The target was the methylated-DNA--[protein]-cysteine S-methyltransferase of an Opitutae bacterium.

Target sequence: MQKTFLTAFGALLVRFRNENVISARFGDANEVEIPVDSQVSSLEEIANTLSRHPLKPAGTDFQLRTWQAVSTINTGQTASYGDIACMLGIPRASRAVASAIARNPIACLIPCHRIIRSNGSLGGYRWSAARKQKILEYEKQQEARCRVGSNT

Starting minibinder sequence: MKLKIRFFLYPPEYIENFIPFDSPVALVIISDGNRIFPLWFEIDDKGKVKLKFSSKSGDKKKKKKFEKIAKEALKEGLKKGLKGGYITVEVED

Modelled complex:
């Protein structure tokens, strides 16, 4: 089963198997036809819509653990590839971490766009560096606008 | 500047197999709201806290400052008998 979400960053194509999210990717223009009157979903709305569906990416044990570490980086934050390697207890393995991140099958929900180079440059992104930059800029603005994020 | 600090006396499951458990270790993650800075500490049988390693990203001055802050937060958590915690501290830029 597949579900498509229109976002400010392109169409996000989400695939399920047995109620689990197994992939999410940005589609090419020839893969998805988006009606002119389609409503744009925020990344937060998509995450809420999918919150009852476990993420079940396929990967090696190292890839799975890397993606779990990446998933702890919150909206509005970034981490370097070396920071992720350090979190995993293998501080010298930043290249292996970068390779695992490049293989992320679940765009946005596993937030590999938040992982950047130690000097602050973006590095690569499976769905283009331009899209990565736009998502990061959006997430920074969302964090700055959170004025009633605390419970009352 | 506000720093958010998370610490774990036992590493999360997803990293347990990468680090030997022949001595107690703690993971501390400092966030300045923009970036994170992870640090690993070893804890001896007397409760003494020693840096094991940290991320190599960032400048040396920031690393030293964050190491000191992380160590103090971890010591405070150990005194309170916490297995982990989340602390916010205000520091000079």
């Amino acid at each position: 089963m597949q579900k498509t979400f229109l976002t400010a960053f392109g169409a996000l194509l989400v695939r399920f198997r047995n109620e689990n999210v197994i992939s999410a990717r940005f589609g090419d223009a020839n893969e998805v036809e988006i009606p002119v009157d389609s409503q744009v979903s925020s990344l937060e709305e998509i995450a809420n819509t999918l919150s009852r569906h476990p993420l079940k990416p396929a990967g090696t044990d190292f890839q799975l653990r890397t993606w779990q570490a990446v998933s702890t980086i919150n909206t509005g934050q970034t981490a370097s590839y070396g920071d992720i390697a350090c979190m995993l207890g293998i501080p010298r393995a930043s290249r292996a971490v970068a390779s695992a991140i490049a293989r992320n099958p679940i765009a946005c929900l596993i937030p590999c766009h938040r992982i950047i180079r130690s000097n602050g440059s973006l590095g690569g992104y499976r769905w283009s560096a331009a899209r990565k930059q736009k998502i990061l800029e959006y997430e920074k603005q969302q964090e700055a606008r959170c004025r009633v994020g605390s419970n009352t | 500047m506000k720093l958010k600090i998370r610490f774990f006396l036992y590493p999360p499951e997803y990293i347990e197999n990468f680090i030997p458990f022949d001595s107690p270790v703690a993971l501390v993650i400092i966030s300045d709201g923009n970036r994170i800075f992870p640090l690993w500490f070893e804890i001896d049988d007397k409760g003494k806290v020693k840096l094991k390693f940290s991320s190599k990203s960032g400048d040396k001055k920031k690393k030293k400052k964050f190491e000191k802050i992380a160590k103090e937060a971890l010591k405070e958590g150990l005194k309170k008998g916490l297995k982990g915690g989340y602390i916010t501290v205000e520091v000079e830029d």

All structures and outcomes described here were predicted by computation, not measured in experiments.

## Round 1

The edits p.Arg35Tyr and p.Ile36His replaced a binder arginine salt-bridged to target Asp83 and an isoleucine resting against target Ile73, Ala79, Asp83 and Met87. The variant showed greatly reduced predicted binding, so the starting sequence remained the working design. No reliable pose emerged, perhaps because polar histidine suited this largely hydrophobic patch poorly, although either edit could have been responsible.

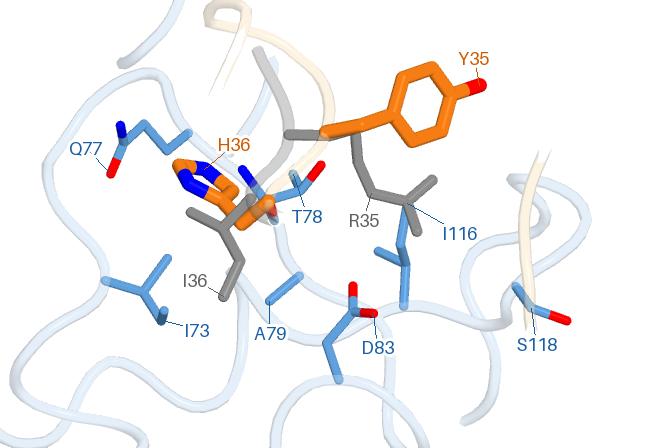
Edits p.Ile36His and p.Arg35Tyr are overlaid on the earlier pose near target Ile73, Ala79 and Asp83, with old side chains gray, new ones orange and target residues blue. Here and below, any dashes link polar atoms that lie close in one sampled model; the text goes by what most predictions agree on, which may be fewer bonds.

## Round 2

This round combined p.Phe18Gly, p.Phe37Tyr, p.Trp40Phe and p.Asp45Glu. Binder Phe18 had touched target Phe62, Arg65 and Leu88, and Trp40 had hydrogen-bonded to the target's Cys86 backbone; the others lacked steady contacts. Predicted affinity fell sharply relative to the working design. Binder Gly18 made no lasting contact, and Phe40 touched only target Gly89. Lost packing and the missing indole hydrogen bond probably both mattered.

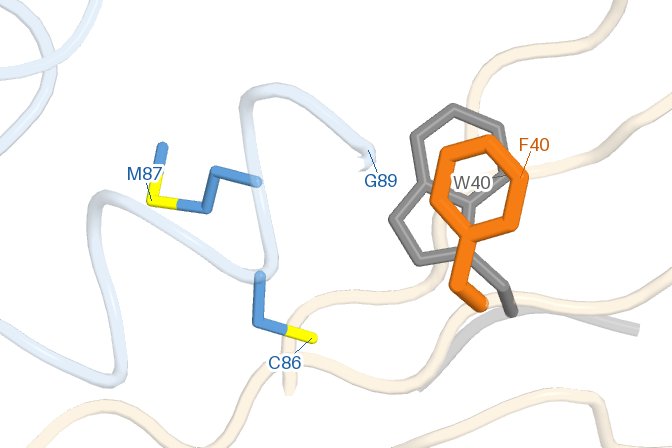
Edit p.Trp40Phe is shown with target Cys86, Met87 and Gly89.

## Round 3

The edits p.Phe18Trp and p.Ser57Glu enlarged the same binder phenylalanine and replaced a serine hydrogen-bonded to target Asp83. Predicted affinity roughly held, and neither edit was kept. Binder Trp18 met target Phe62, Arg65 and Ile90, while binder Glu57 bonded to target Ser80 but brought its negative charge near Asp83. Gains and penalties may have cancelled.

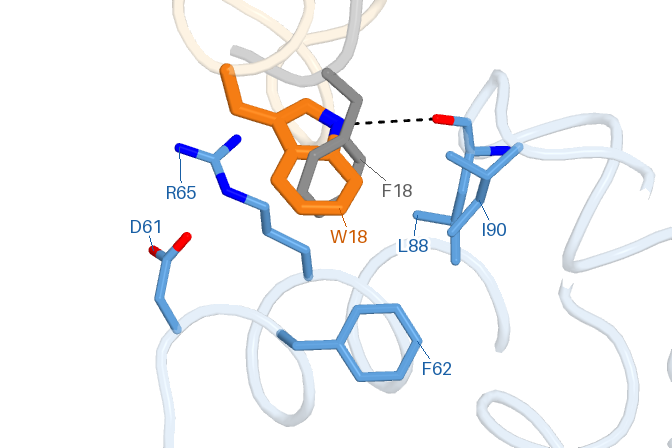
Edit p.Phe18Trp is shown near target Phe62, Arg65 and Ile90, with the old binder overlaid on the new pose.

## Round 4

Here p.Tyr14Leu, p.Phe18Leu, p.Ile36Val and p.Ser57Glu came together. Binder Tyr14 had lain against target Arg65, Gln68, Ala69 and Leu88. The predicted effect was much weaker binding. Binder Leu14 lost those contacts, Leu18 only grazed the target, Val36 no longer reached target Asp83 or Met87, and Glu57 again approached that aspartate. The smaller hydrophobic side chains plausibly left the interface underfilled.

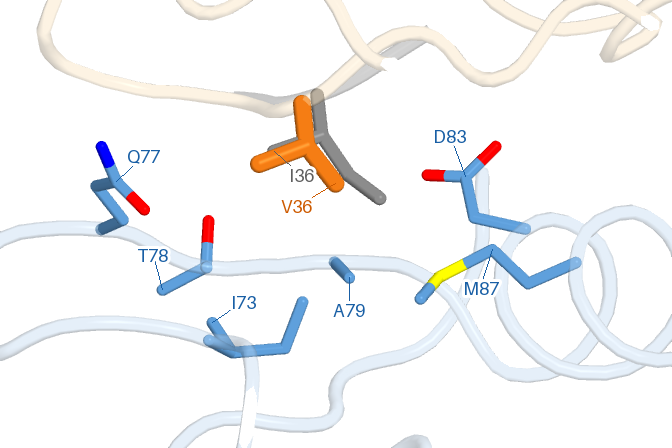
Edit p.Ile36Val is shown with target Ile73, Ala79 and Met87.

## Round 5

The edits were p.Ile15Met, p.Phe18Leu, p.Leu27Ile and p.Ile36Lys. All the original residues had touched target Met87 or Leu88, binder Leu27 only lightly. The variant showed far poorer modelled binding and could not be placed with confidence. A charged lysine facing target Ile73 and Ala79 was a plausible cause, though it was not tested alone.

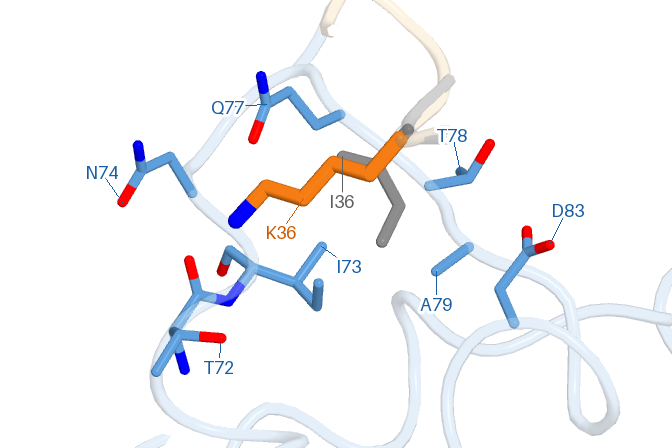
Edit p.Ile36Lys is overlaid on the earlier pose near target Ile73, Thr78 and Ala79.

## Round 6

This round joined p.Asn17Tyr, p.Asn34Gly, p.Pro38Asn and p.Ser57Gly. In the binder, Asn17 had brushed target Arg65, Asn34 had paired backbones with target Thr78, Pro38 had sat against target Asp83, Cys86 and Met87, and Ser57 had bonded to that aspartate. Computed affinity dropped far below that of the working design, and no dependable pose was found. The glycines may have loosened the contacting loops while asparagine spoiled a nonpolar fit.

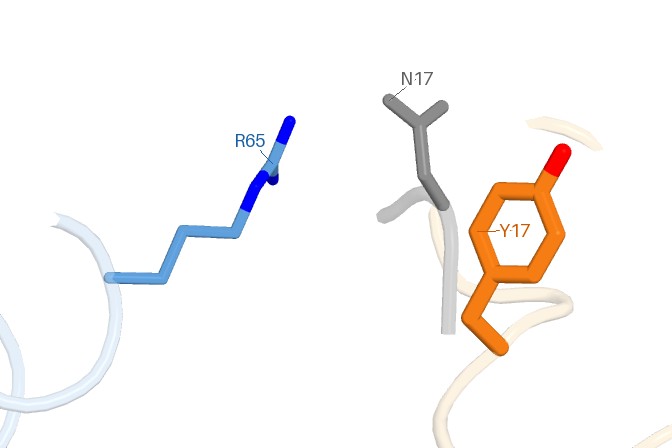
Edit p.Asn17Tyr is overlaid on the earlier pose beside target Arg65.

## Round 7

The edits p.Glu13Leu, p.Tyr14Trp, p.Phe18Lys and p.Arg35Ala altered the binder helix facing target Arg65 and the arginine paired with target Asp83. As a result, expected affinity decreased steeply. Binder Trp14 still lay against the target, but Leu13 and Lys18 made no steady contact, and Ala35 could not form the salt bridge. As in round 2, losing hydrophobic packing at position 18 probably contributed.

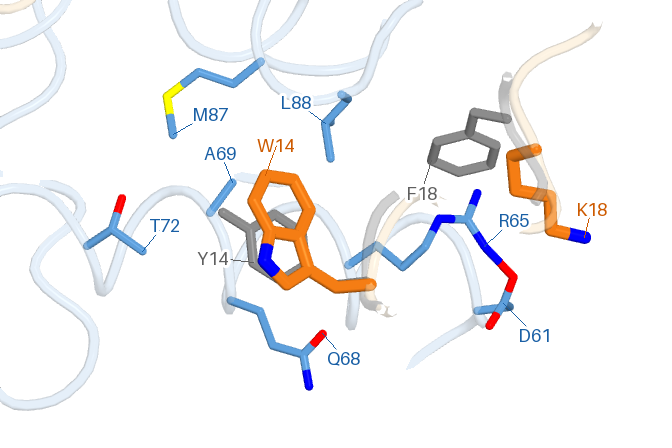
Edits p.Tyr14Trp and p.Phe18Lys are shown with target Arg65, Gln68, Ala69 and Leu88.

## Round 8

This round combined p.Phe18Ile, p.Ile19Val, p.Lys62Arg and p.Lys63Leu. Binder Phe18 had covered target Phe62, Arg65 and Leu88, Ile19 had touched target Gly89, and neither lysine had a steady target partner. The predicted effect was stronger binding, and the variant became the working design.

Binder Ile18 settled against target Arg65, Leu88 and Ile90, with Val19 reaching the same isoleucine, although binder Arg35 lost its salt bridge. The compact, branched pair may have fitted this hydrophobic surface better, but no single edit could be credited.

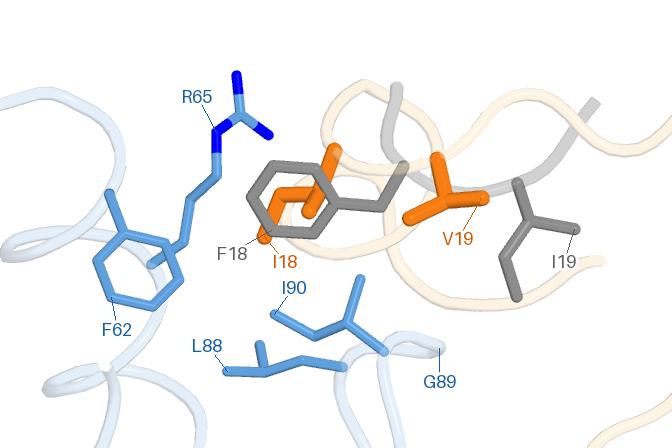
Edits p.Phe18Ile and p.Ile19Val are shown with target Arg65, Leu88, Gly89 and Ile90.

## Round 9

The edits were p.Ile15Val, p.Ser31Tyr, p.Pro38His and p.Ser54Leu. In the binder, Ile15 had touched target Leu88, Ser31 had hydrogen-bonded to target Gln77, and Pro38 had rested on target Cys86, which Ser54 grazed. The variant showed much reduced predicted binding, with no trustworthy pose. The bulkier replacements may have crowded the binder's sheet away from the target.

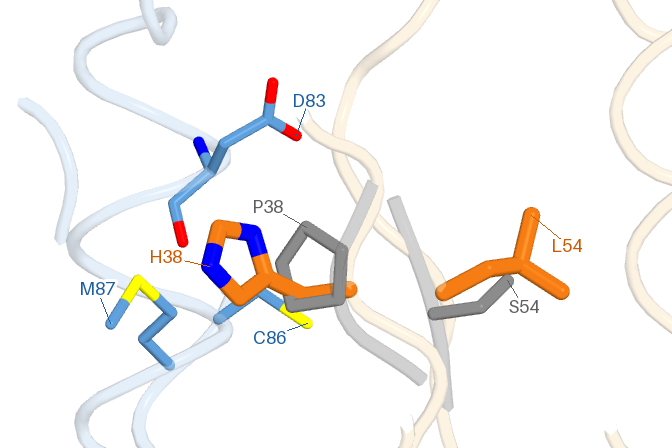
Edits p.Pro38His and p.Ser54Leu are overlaid on the earlier pose near target Asp83, Cys86 and Met87.

## Round 10

The edits p.Ser31Arg and p.Lys56Gly replaced the serine bonded to target Gln77 and a lysine skimming target Asp83. Modelled affinity decreased relative to the working design. Binder Arg31 kept that bond and added another to the target's Thr72 backbone, but binder Ile18 and Arg35 lost their packing against target Leu88 and Thr78, respectively. The extra hydrogen bond apparently did not compensate.

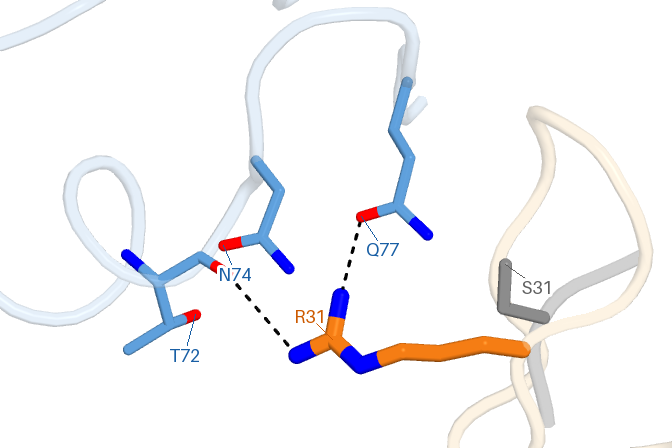
Edit p.Ser31Arg is shown with target Thr72, Asn74 and Gln77.

## Round 11

The edits p.Leu27Gly and p.Pro38Ile changed a leucine brushing target Met87 and the proline seated against target Asp83, Cys86 and Met87. As a result, predicted affinity fell heavily, and the pose became uncertain. Glycine may have destabilized the binder strand, or isoleucine may have fitted poorly where the compact proline had been.

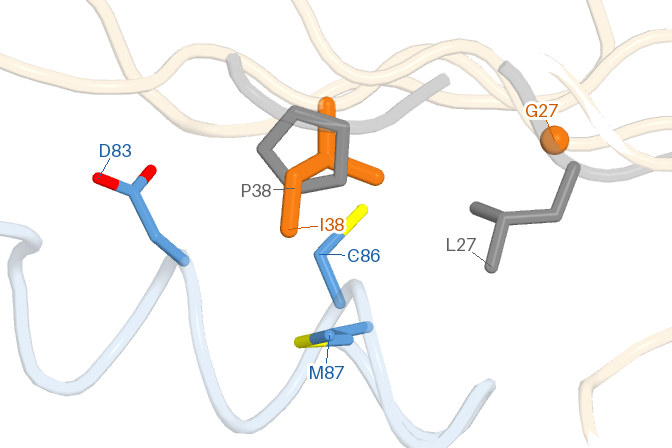
Edits p.Pro38Ile and p.Leu27Gly are shown with target Asp83, Cys86 and Met87.

## Round 12

This round paired p.Glu13Met with p.Ile36Pro. Binder Glu13 had made a backbone hydrogen bond to target Arg65, and binder Ile36 had paired backbones with target Thr78. The computed effect was far weaker binding, without a credible pose. Proline has no amide hydrogen and distorts strands, so it probably disrupted that pairing.

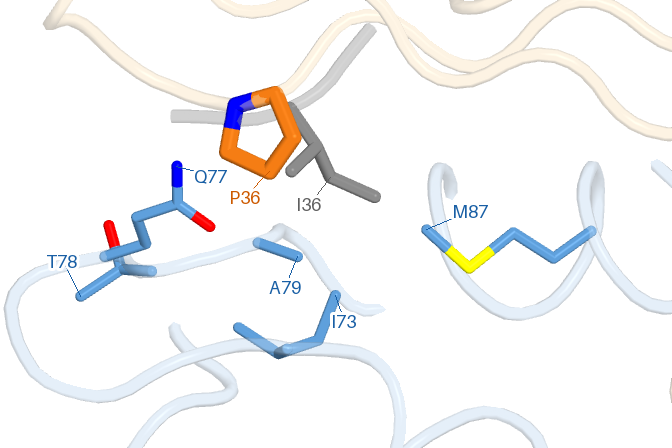
Edit p.Ile36Pro is shown with target Ile73, Thr78 and Ala79.

## Round 13

The edits were p.Phe8Tyr, p.Ile15Leu, p.Ile18Leu and p.Phe53Ala. Binder Phe8 had lacked steady contact, both isoleucines had met target Leu88, and Phe53 had covered target Cys86, Gly89 and Pro91. The variant showed greatly diminished predicted binding. Although binder Leu15 reached target Met87, Ala53 only grazed the target, and binder positions 18 and 19 both lost target Ile90. The missing packing seemed to outweigh the return of binder Arg35's salt bridge.

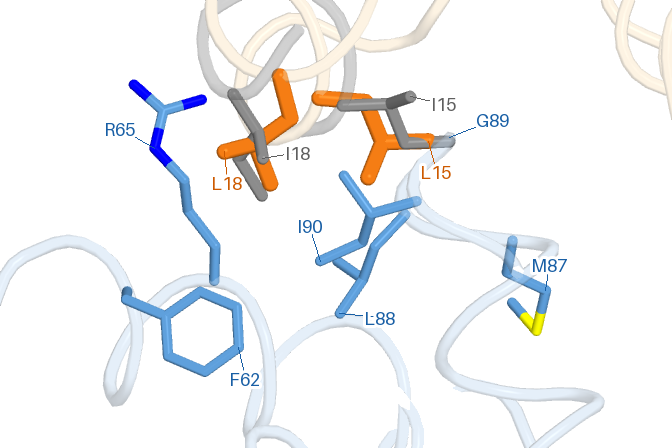
Edits p.Ile18Leu and p.Ile15Leu are shown with target Arg65, Met87, Leu88 and Ile90.

## Round 14

The edits p.Val19Thr and p.Ser55Arg replaced a valine touching target Ile90 and a serine hydrogen-bonded to target Asp83. Against the working design, expected affinity decreased sharply. Binder Thr19 bonded to the target's Gly89 backbone and Arg55 formed a salt bridge with target Asp83, but binder Ser57 lost its bonds to target Ser80 and Asp83. The long arginine may have disturbed a close-fitting polar network.

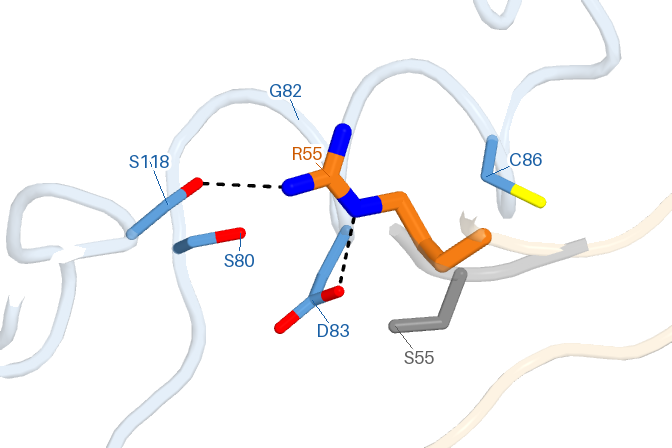
Edit p.Ser55Arg is shown with target Ser80, Gly82 and Asp83.

## Round 15

The edits p.Asn17Lys and p.Pro20Lys changed an asparagine lightly touching target Arg65 and a proline without steady target contact. As a result, predicted affinity increased, and both edits entered the working design.

Binder Ile29 now touched target Met87 and binder Arg35 regained its salt bridge, while binder Val19 and Ile36 lost target Ile90 and Met87, respectively. The lysines' own contacts did not explain the gain: binder Lys17 sat near the like-charged target Arg65, and Lys20 found no steady partner.

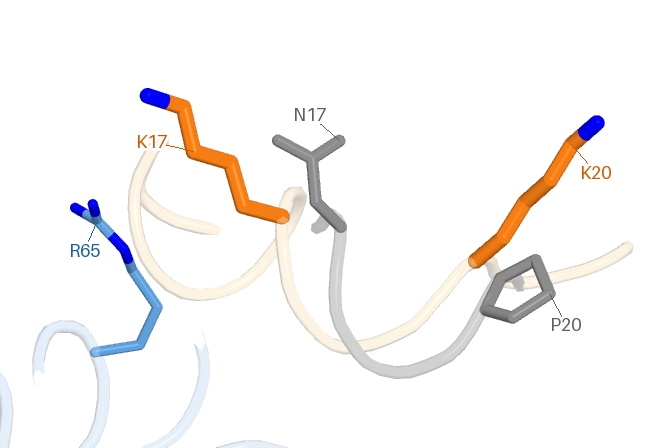
Edits p.Asn17Lys and p.Pro20Lys are shown with target Arg65.

## The resulting design

The best design came from round 15 and was predicted to bind far better than the start. It carried p.Asn17Lys, p.Phe18Ile, p.Ile19Val, p.Pro20Lys, p.Lys62Arg and p.Lys63Leu.

Final sequence: MKLKIRFFLYPPEYIEKIVKFDSPVALVIISDGNRIFPLWFEIDDKGKVKLKFSSKSGDKKRLKKFEKIAKEALKEGLKKGLKGGYITVEVED

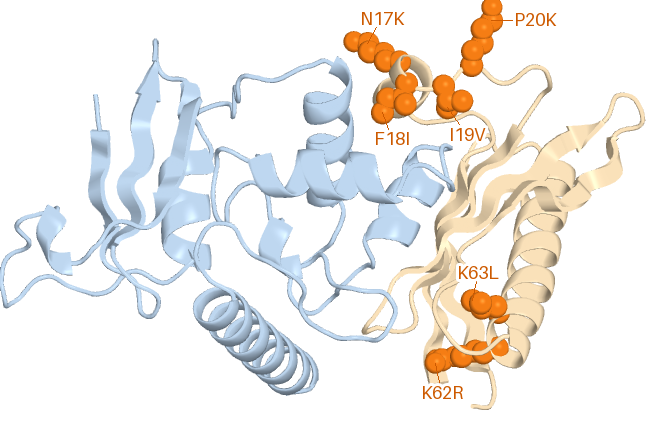
The whole complex shows the target in pale blue, the binder in pale orange and side chains differing from the start as orange spheres.

The predictions favored a binder that paired the backbones of Asn34 and Ile36 with target Thr78 and covered the nearby nonpolar surface. Hydrophobic binder Ile36 suited target Ile73 and Ala79, compact Pro38 suited target Cys86 and Met87, and aromatic Trp40 and Phe53 covered target Cys86 and Gly89. Around target Leu88 and Ile90, they favored binder Tyr14 with branched, nonpolar Ile15, Ile18 and Val19. Small hydroxyl-bearing residues served the polar sites, with binder Ser31 at target Gln77 and binder Ser55 and Ser57 at target Asp83. Binder Arg35's salt bridge appeared dispensable, and lysines at 17 and 20 were favored together for unclear reasons.

The predictions disfavored binders with polar residues or proline at 36, replacements for Pro38, smaller residues at 14, 40 or 53, glycine, lysine or leucine at 18, or bulky residues at 31 or 55. Because every round combined edits, these preferences for individual positions remained inferences.